Binder mutations against a RovC-like DNA binding domain

The target is the T6SS transcription factor RovC-like DNA binding domain-containing protein from Alphaproteobacteria.

Target sequence: MSATGTTPIADLAPQSDDLTDYDHAHMTLYLRLYDAAESGASLQEVGEILFGIDAAKEPERAKRMYDSHLARARWMTEHGYRKLLEGGNG

Starting binder, the first reference: DEELVMMIFMESAELALAIAERREARLGRELSDEEAGEVWKAARRAVKRRLFGETGEENNLFNRARRALQ

Here is the predicted structure of the unmutated complex.
């Protein structure tokens, strides 16, 4: 089924210049979030569907999760994918 | 459909790298972040088109997650 021991989604994505274990565990989250931003999905939709939180009840937390993970997703498309390919030898 | 999403990512990354390296060599400089983002968008569109046909909301990975919850 799914991999065991996956890292929970944090309020803040990493800001490292290198890939982290968190990034490896959440690559699909970044890709879905990237598409959400391109299609103009609301914070409430993203919070519910991707982060499992209610933005109406936790608006500051939802915004932190959204902003940091979207910034990381964009970094992945601009820089991180090259590092992933180097590490994967694939 | 986590495996599908990872496959799309990996194929898009490989294509984006090839395009970016070719363009950087032609330009004699590294792409800006904006240019790199556009290359990735183009690569992703090509990969999704190859896998699913014409791109649309059904090929949007967020829309796929949203439909899975309905």
């Amino acid at each position: 089924m799914s991999a065991t021991g996956t890292t929970p989604i944090a309020d803040l994505a990493p800001q490292s210049d290198d890939l982290t274990d968190y990034d490896h565990a959440h690559m699909t989250l970044y890709l879905r979030l990237y598409d959400a931003a391109e299609s103009g999905a609301s914070l409430q939709e993203v919070g519910e569907i991707l982060f499992g939180i209610d933005a109406a009840k936790e608006p500051e937390r939802a915004k932190r999760m959204y902003d940091s993970h979207l910034a990381r997703a964009r970094w992945m498309t601009e820089h991180g994918y090259r590092k992933l390919l180097e590490g994967g030898n694939g | 459909d986590e495996e599908l999403v990872m496959m799309i990512f990996m194929e898009s990354a490989e294509l984006a790298l090839a395009i970016a390296e070719r363009r950087e060599a032609r330009l004699g400089r590294e792409l800006s972040d904006e240019e790199a983002g556009e290359v990735w968008k183009a690569a992703r569109r090509a990969v999704k088109r190859r896998l699913f046909g014409e791109t649309g909301e059904e090929n949007n990975l967020f829309n796929r997650a949203r439909r899975a919850l309905q």

All structures here are computed, and every verdict on binding comes from those models rather than from measurement.

1. Does the E2→L + M6→V design show enhanced affinity over the reference? No, predicted affinity is greatly diminished. In the binder's first helix, E2 hydrogen-bonds to target T28 and pairs with target R32, while M6 rests on target M27 and T28. The mutant cannot be placed reliably. Losing the polar links may matter, but neither mutation can be blamed separately.

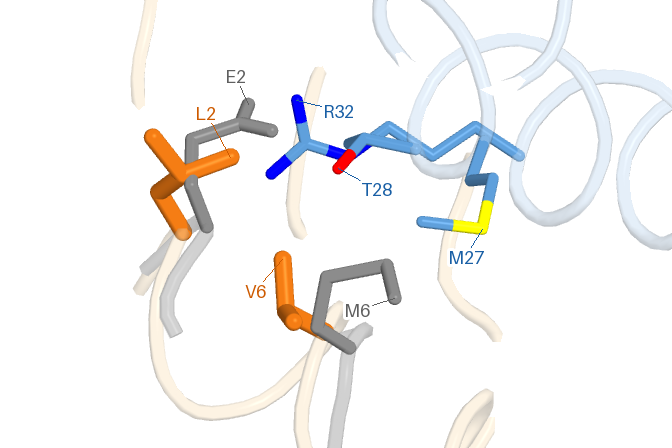
E2→L + M6→V beside target M27, T28 and R32, with old side chains gray, new ones orange and target residues blue. Each close-up shows one of several predicted models, with close polar atoms joined by dashes; the text follows the consensus of the predictions, so the two can differ.

2. Does V5→Q reduce binding to the target? Yes, it is predicted to. Binder V5 sits against target T28 and L31, which glutamine only grazes, and binder E2, M6 and F9 also lose contacts. A longer, polar side chain seems a poor match for this largely nonpolar spot.

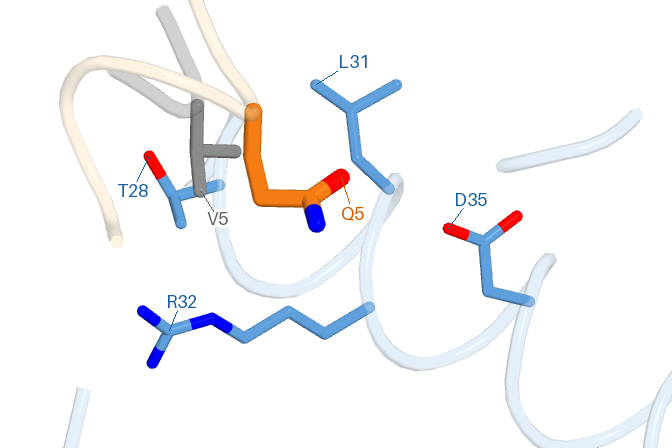
V5→Q with target T28, L31, R32 and D35.

3. Would D33→N tighten or loosen the grip on the target? Neither, the models suggest, so the reference stands. In the binder's second helix, asparagine removes a negative charge near target E78 but gives up a hydrogen bond to target H79. The two effects may cancel.

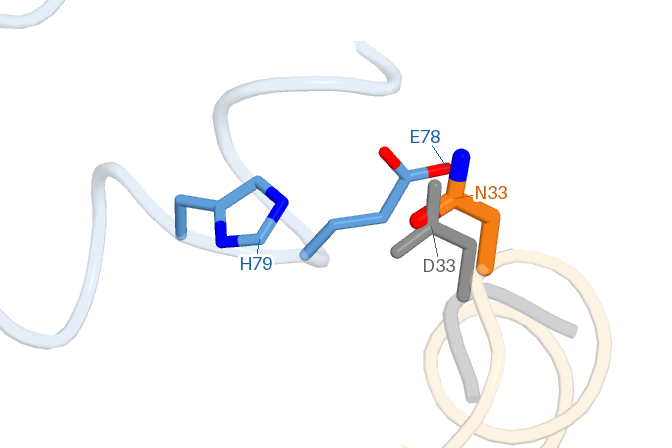
D33→N beside target E78 and H79.

4. Is D1→E worth making in the binder? Not for binding, where no change is expected. Either acid at the start of the chain forms a salt bridge with target R32, and glutamate's extra packing there appears to add little.

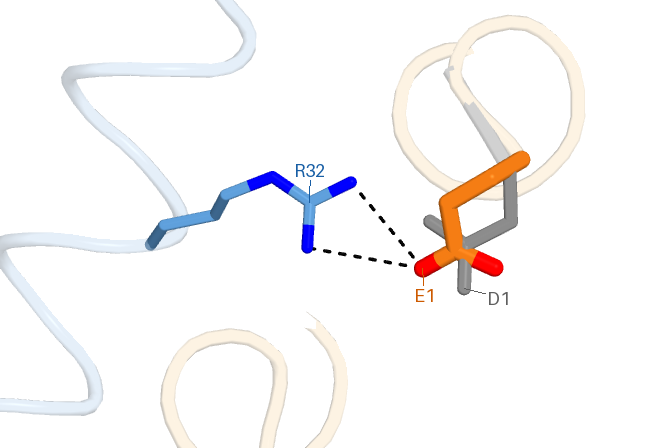
D1→E next to target R32.

5. Does N60→Y enhance affinity over the reference? No, computed affinity is comparable. The binder's loop loses a hydrogen bond to the backbone of target D35, which tyrosine hardly reaches. Elsewhere, binder N59 meets target S39 and binder M10 leaves target L84, in what may be an even trade.

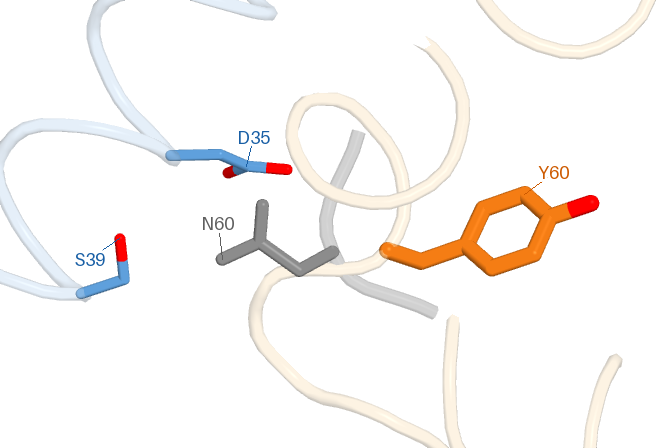
N60→Y near target D35 and S39.

6. Does M6→L + A20→D reduce binding? No, predicted binding holds, and neither mutation is kept. Binder L6 retains target M27 but loses T28. Further along the first helix, D20 adds a hydrogen bond to target Y81 and a salt bridge to target R82, both scarcely touched by alanine. Gains and losses may balance.

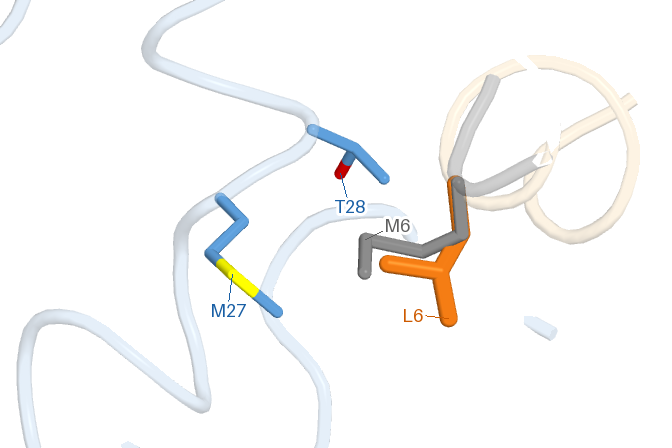
M6→L with target M27 and T28.

7. Would V5→R + L17→K tighten or loosen the grip? Loosen it severely, by prediction. Binder V5 lies against target T28 and L31, and binder L17 against target R82 and L85. No dependable bound arrangement emerges for the mutant. Positive charges are plausibly unwelcome at these packing sites near target arginines.

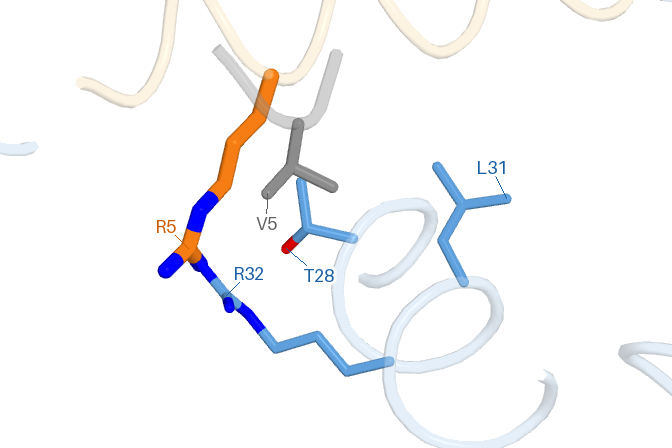
V5→R laid onto the reference pose, with target T28, L31 and R32.

8. What about A65→E, is it worth it? Not for binding, which is expected to stay level. In the binder's third helix, glutamate keeps alanine's contact with target R32, adds a salt bridge to it and reaches target I49. Binder L61 loses its backbone hydrogen bond to that arginine, perhaps offsetting the gain.

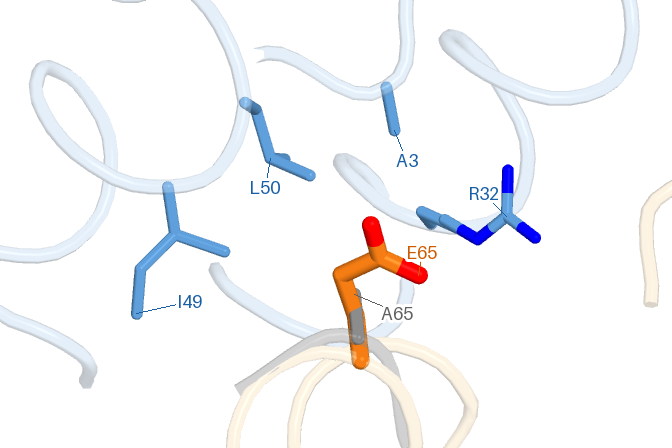
A65→E among target A3, R32, I49 and L50.

9. Does the E21→R + L61→M design show enhanced affinity? Yes, predicted affinity is enhanced, and this becomes the reference. Binder E21 had no lasting partner, whereas R21 forms a salt bridge with target E86, despite lying near the positive target R82. Binder L17 now reaches target E86 too. Binder M61 keeps leucine's backbone hydrogen bonds and its packing against target L31 and R32, though not against D35. The new charge pair is a plausible cause, but neither mutation is tested alone.

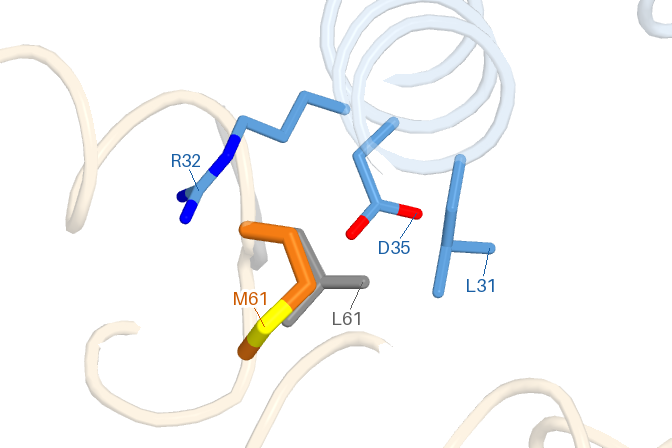
L61→M beside target L31, R32 and D35.

10. Does A16→L reduce binding? Yes, modelled binding drops. Leucine touches target Y81 as alanine does, but binder A13 and W40 both lose contact with that tyrosine. The added bulk probably crowds its neighbors away.

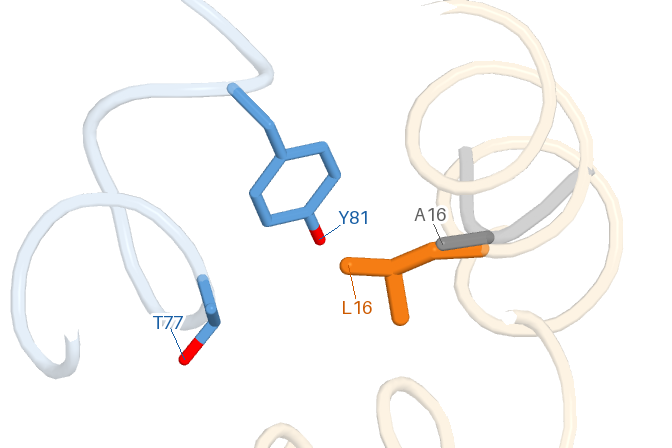
A16→L with target T77 and Y81.

11. Would E24→Q tighten or loosen the hold on the target? Loosen it greatly, according to the prediction. Binder E24, in the first helix, forms a salt bridge with target R82, while the similarly sized but neutral glutamine finds no stable partner. Binder D1 and R21 also lose contacts. The negative charge appears to be what counts.

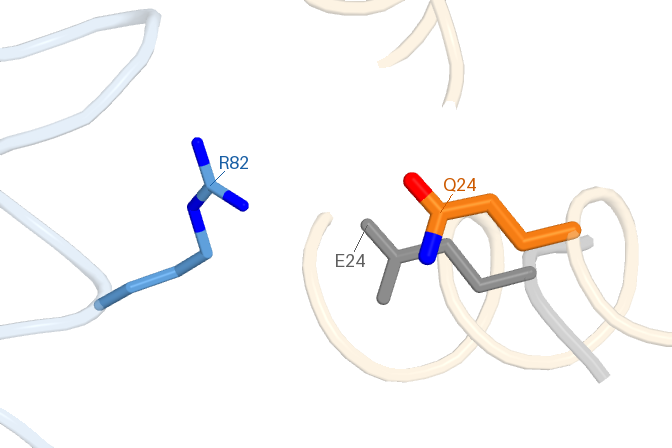
E24→Q beside target R82.

12. Is A16→F + A65→E worth making? Probably not, since binding is predicted to fall steeply. The two binder alanines touch target Y81 and lie by target R32, respectively, and the mutant has no trustworthy placement. A65→E alone was neutral in an earlier reference and leucine at 16 hurt, so suspicion falls on the bulky phenylalanine.

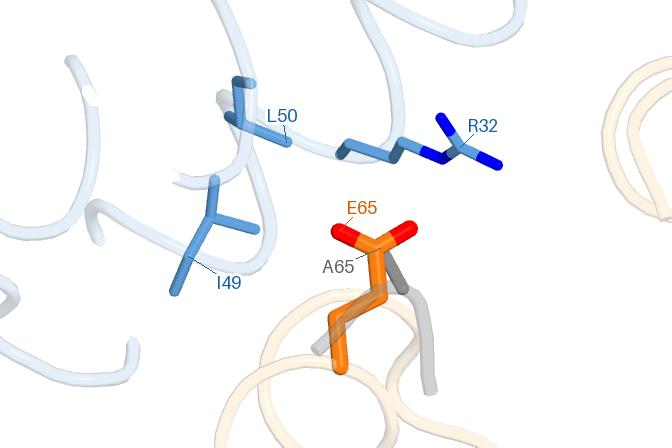
A65→E with target R32, I49 and L50.

13. Does D1→A + L69→A enhance affinity over the reference? No, computed affinity is diminished. One end of the binder loses its salt bridge to target R32, and the other its nonpolar contact with target I49. Either loss, or both, could be responsible.

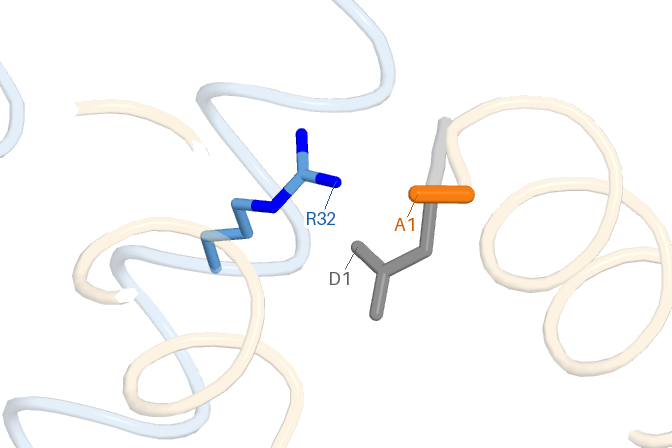
D1→A next to target R32.

14. Does V5→T + M6→I reduce binding? Yes, a reduction is predicted. Binder T5 still meets target T28 and L31, but I6 loses target M27, and binder D1 and E2 both lose their salt bridges to target R32. Together the mutations may unsettle the start of the first helix.

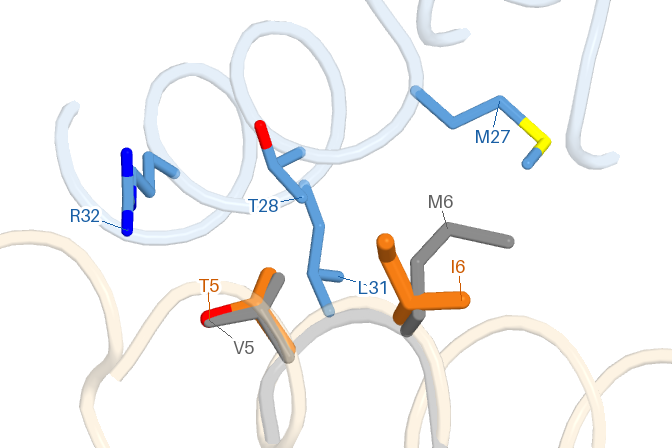
V5→T + M6→I with target M27, T28, L31 and R32.

15. Would V5→Q + W40→S tighten or loosen the grip? Loosen it sharply, in the models. Binder W40 spans target Y34, T77 and Y81 from the second helix; serine keeps only T77, hydrogen-bonding to its backbone. Binder Q5 still touches target T28 and L31, but binder E2 loses its links. V5→Q already hurt alone, and removing the broad ring probably adds to the damage.

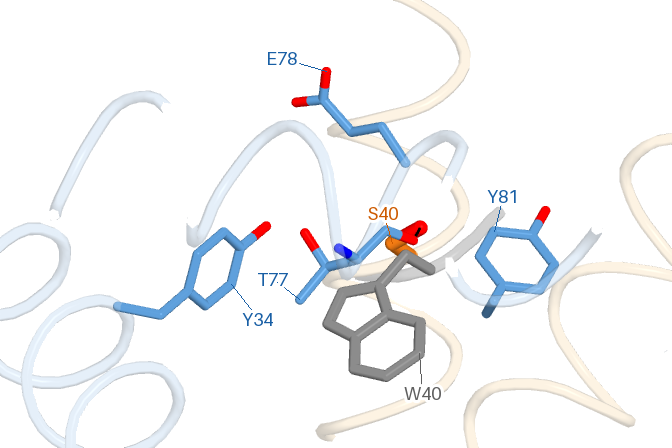
W40→S among target Y34, T77, E78 and Y81.

16. How about L17→M, is it worth it? Probably not; binding is predicted to fall. Methionine meets target R82, L85 and E86 just as leucine does. Binder R21 stops packing against target E86 and binder D33 gains packing against target H79, but these shifts do not clearly explain the decline.

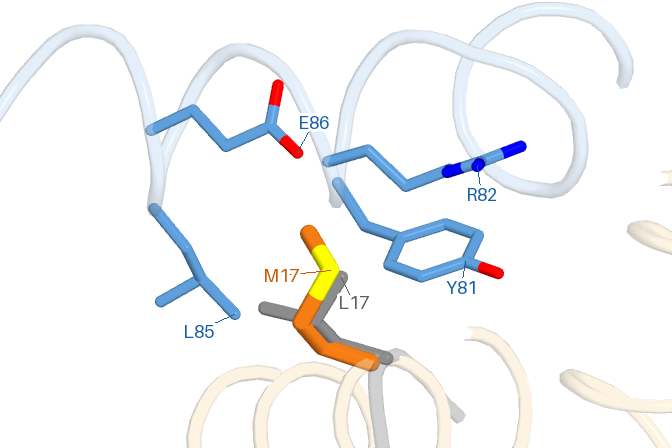
L17→M with target Y81, R82, L85 and E86.

17. Does the S12→T design show enhanced affinity? Yes, predicted affinity rises, making this the reference. Neither residue keeps steady contact with the target, so contacts offer no explanation. The added methyl group might improve the first helix's packing within the binder.

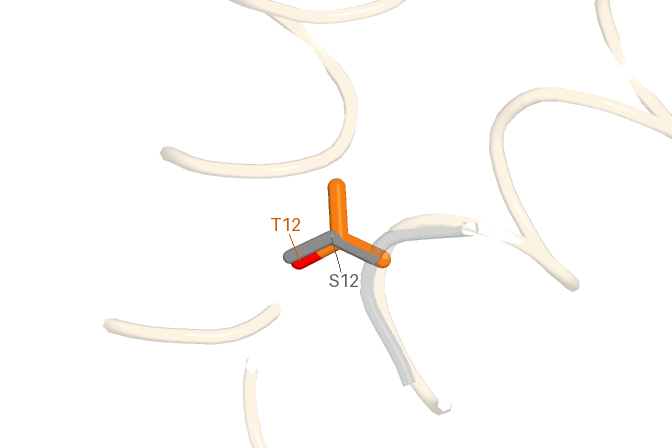
S12→T, with no target residue close enough to draw.

18. Does K48→Y + A65→L reduce binding? No, it increases predicted binding, and both mutations join the reference. Binder Y48 replaces lysine's salt bridge to target D35 with a hydrogen bond and packing. Binder L65 settles against target R32 and I49, which alanine only brushed in the preceding reference. Among other shifts, binder I8 gains target L31, while binder M61 lets go of target R32. Fuller packing may explain the gain, though the credit cannot be divided.

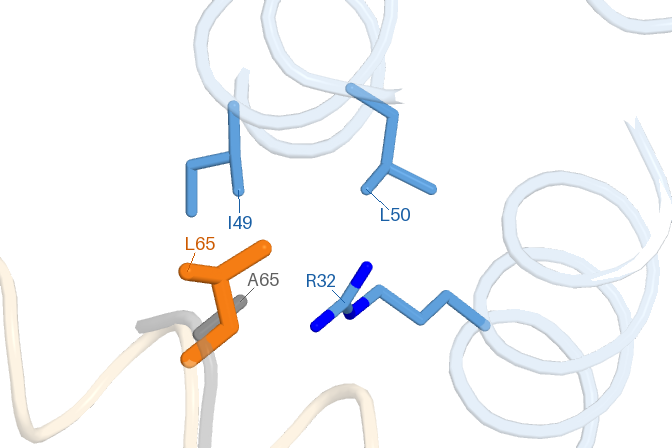
A65→L beside target R32, I49 and L50.

19. Would F62→Y tighten or loosen the grip? Likely neither, by prediction, so F62 stays. Either ring extends from the binder's third helix into a pocket including target A36, A41, I49 and L50. Tyrosine adds a hydrogen bond to target E45, but binder R66 loses its salt bridge to that residue, possibly cancelling the benefit.

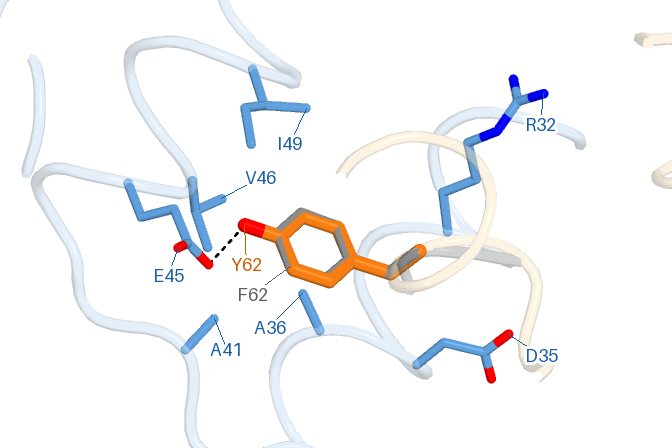
F62→Y among target D35, A36, A41, E45, V46 and I49.

The best overall is design 18, which carries S12→T + E21→R + K48→Y + L61→M + A65→L. It is predicted to bind far better than the starting binder, and its interface is modelled with confidence.

Final sequence: DEELVMMIFMETAELALAIARRREARLGRELSDEEAGEVWKAARRAVYRRLFGETGEENNMFNRLRRALQ

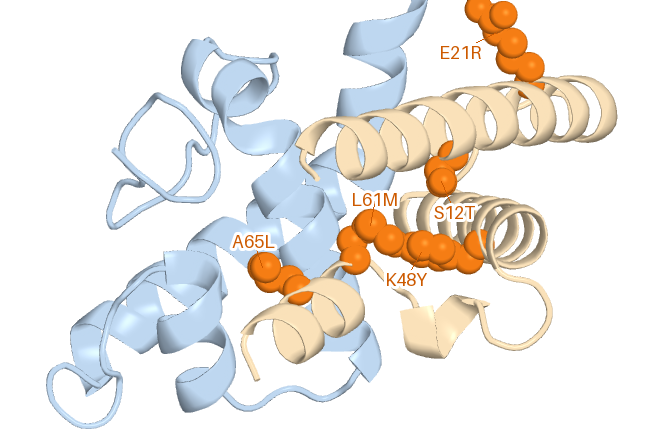
The whole final complex, with the target pale blue, the binder pale orange and side chains that differ from the start as orange spheres.

What does this target want from a binder? Along the binder's first helix, the predictions favor nonpolar packing of the right size: valine at 5 against target T28 and L31, a small alanine at 16 beside target Y81, and leucine at 17 against target L85. They strongly favor an acid at 24 facing target R82, and prefer threonine to serine at 12 for unclear reasons.

On the evidence of paired mutations, they also favor arginine at 21 near target E86 together with methionine at 61, and tyrosine at 48 on target D35 together with leucine at 65 on target I49. Binder E2, W40 and L69 look worth keeping on similarly shared evidence, while position 62 accepts phenylalanine or tyrosine.

The predictions disfavor bulk at binder position 16, polar or charged residues at 5, methionine at 17 and loss of the charge at 24. A new hydrogen bond or salt bridge may bring no predicted gain when another contact is lost along the way.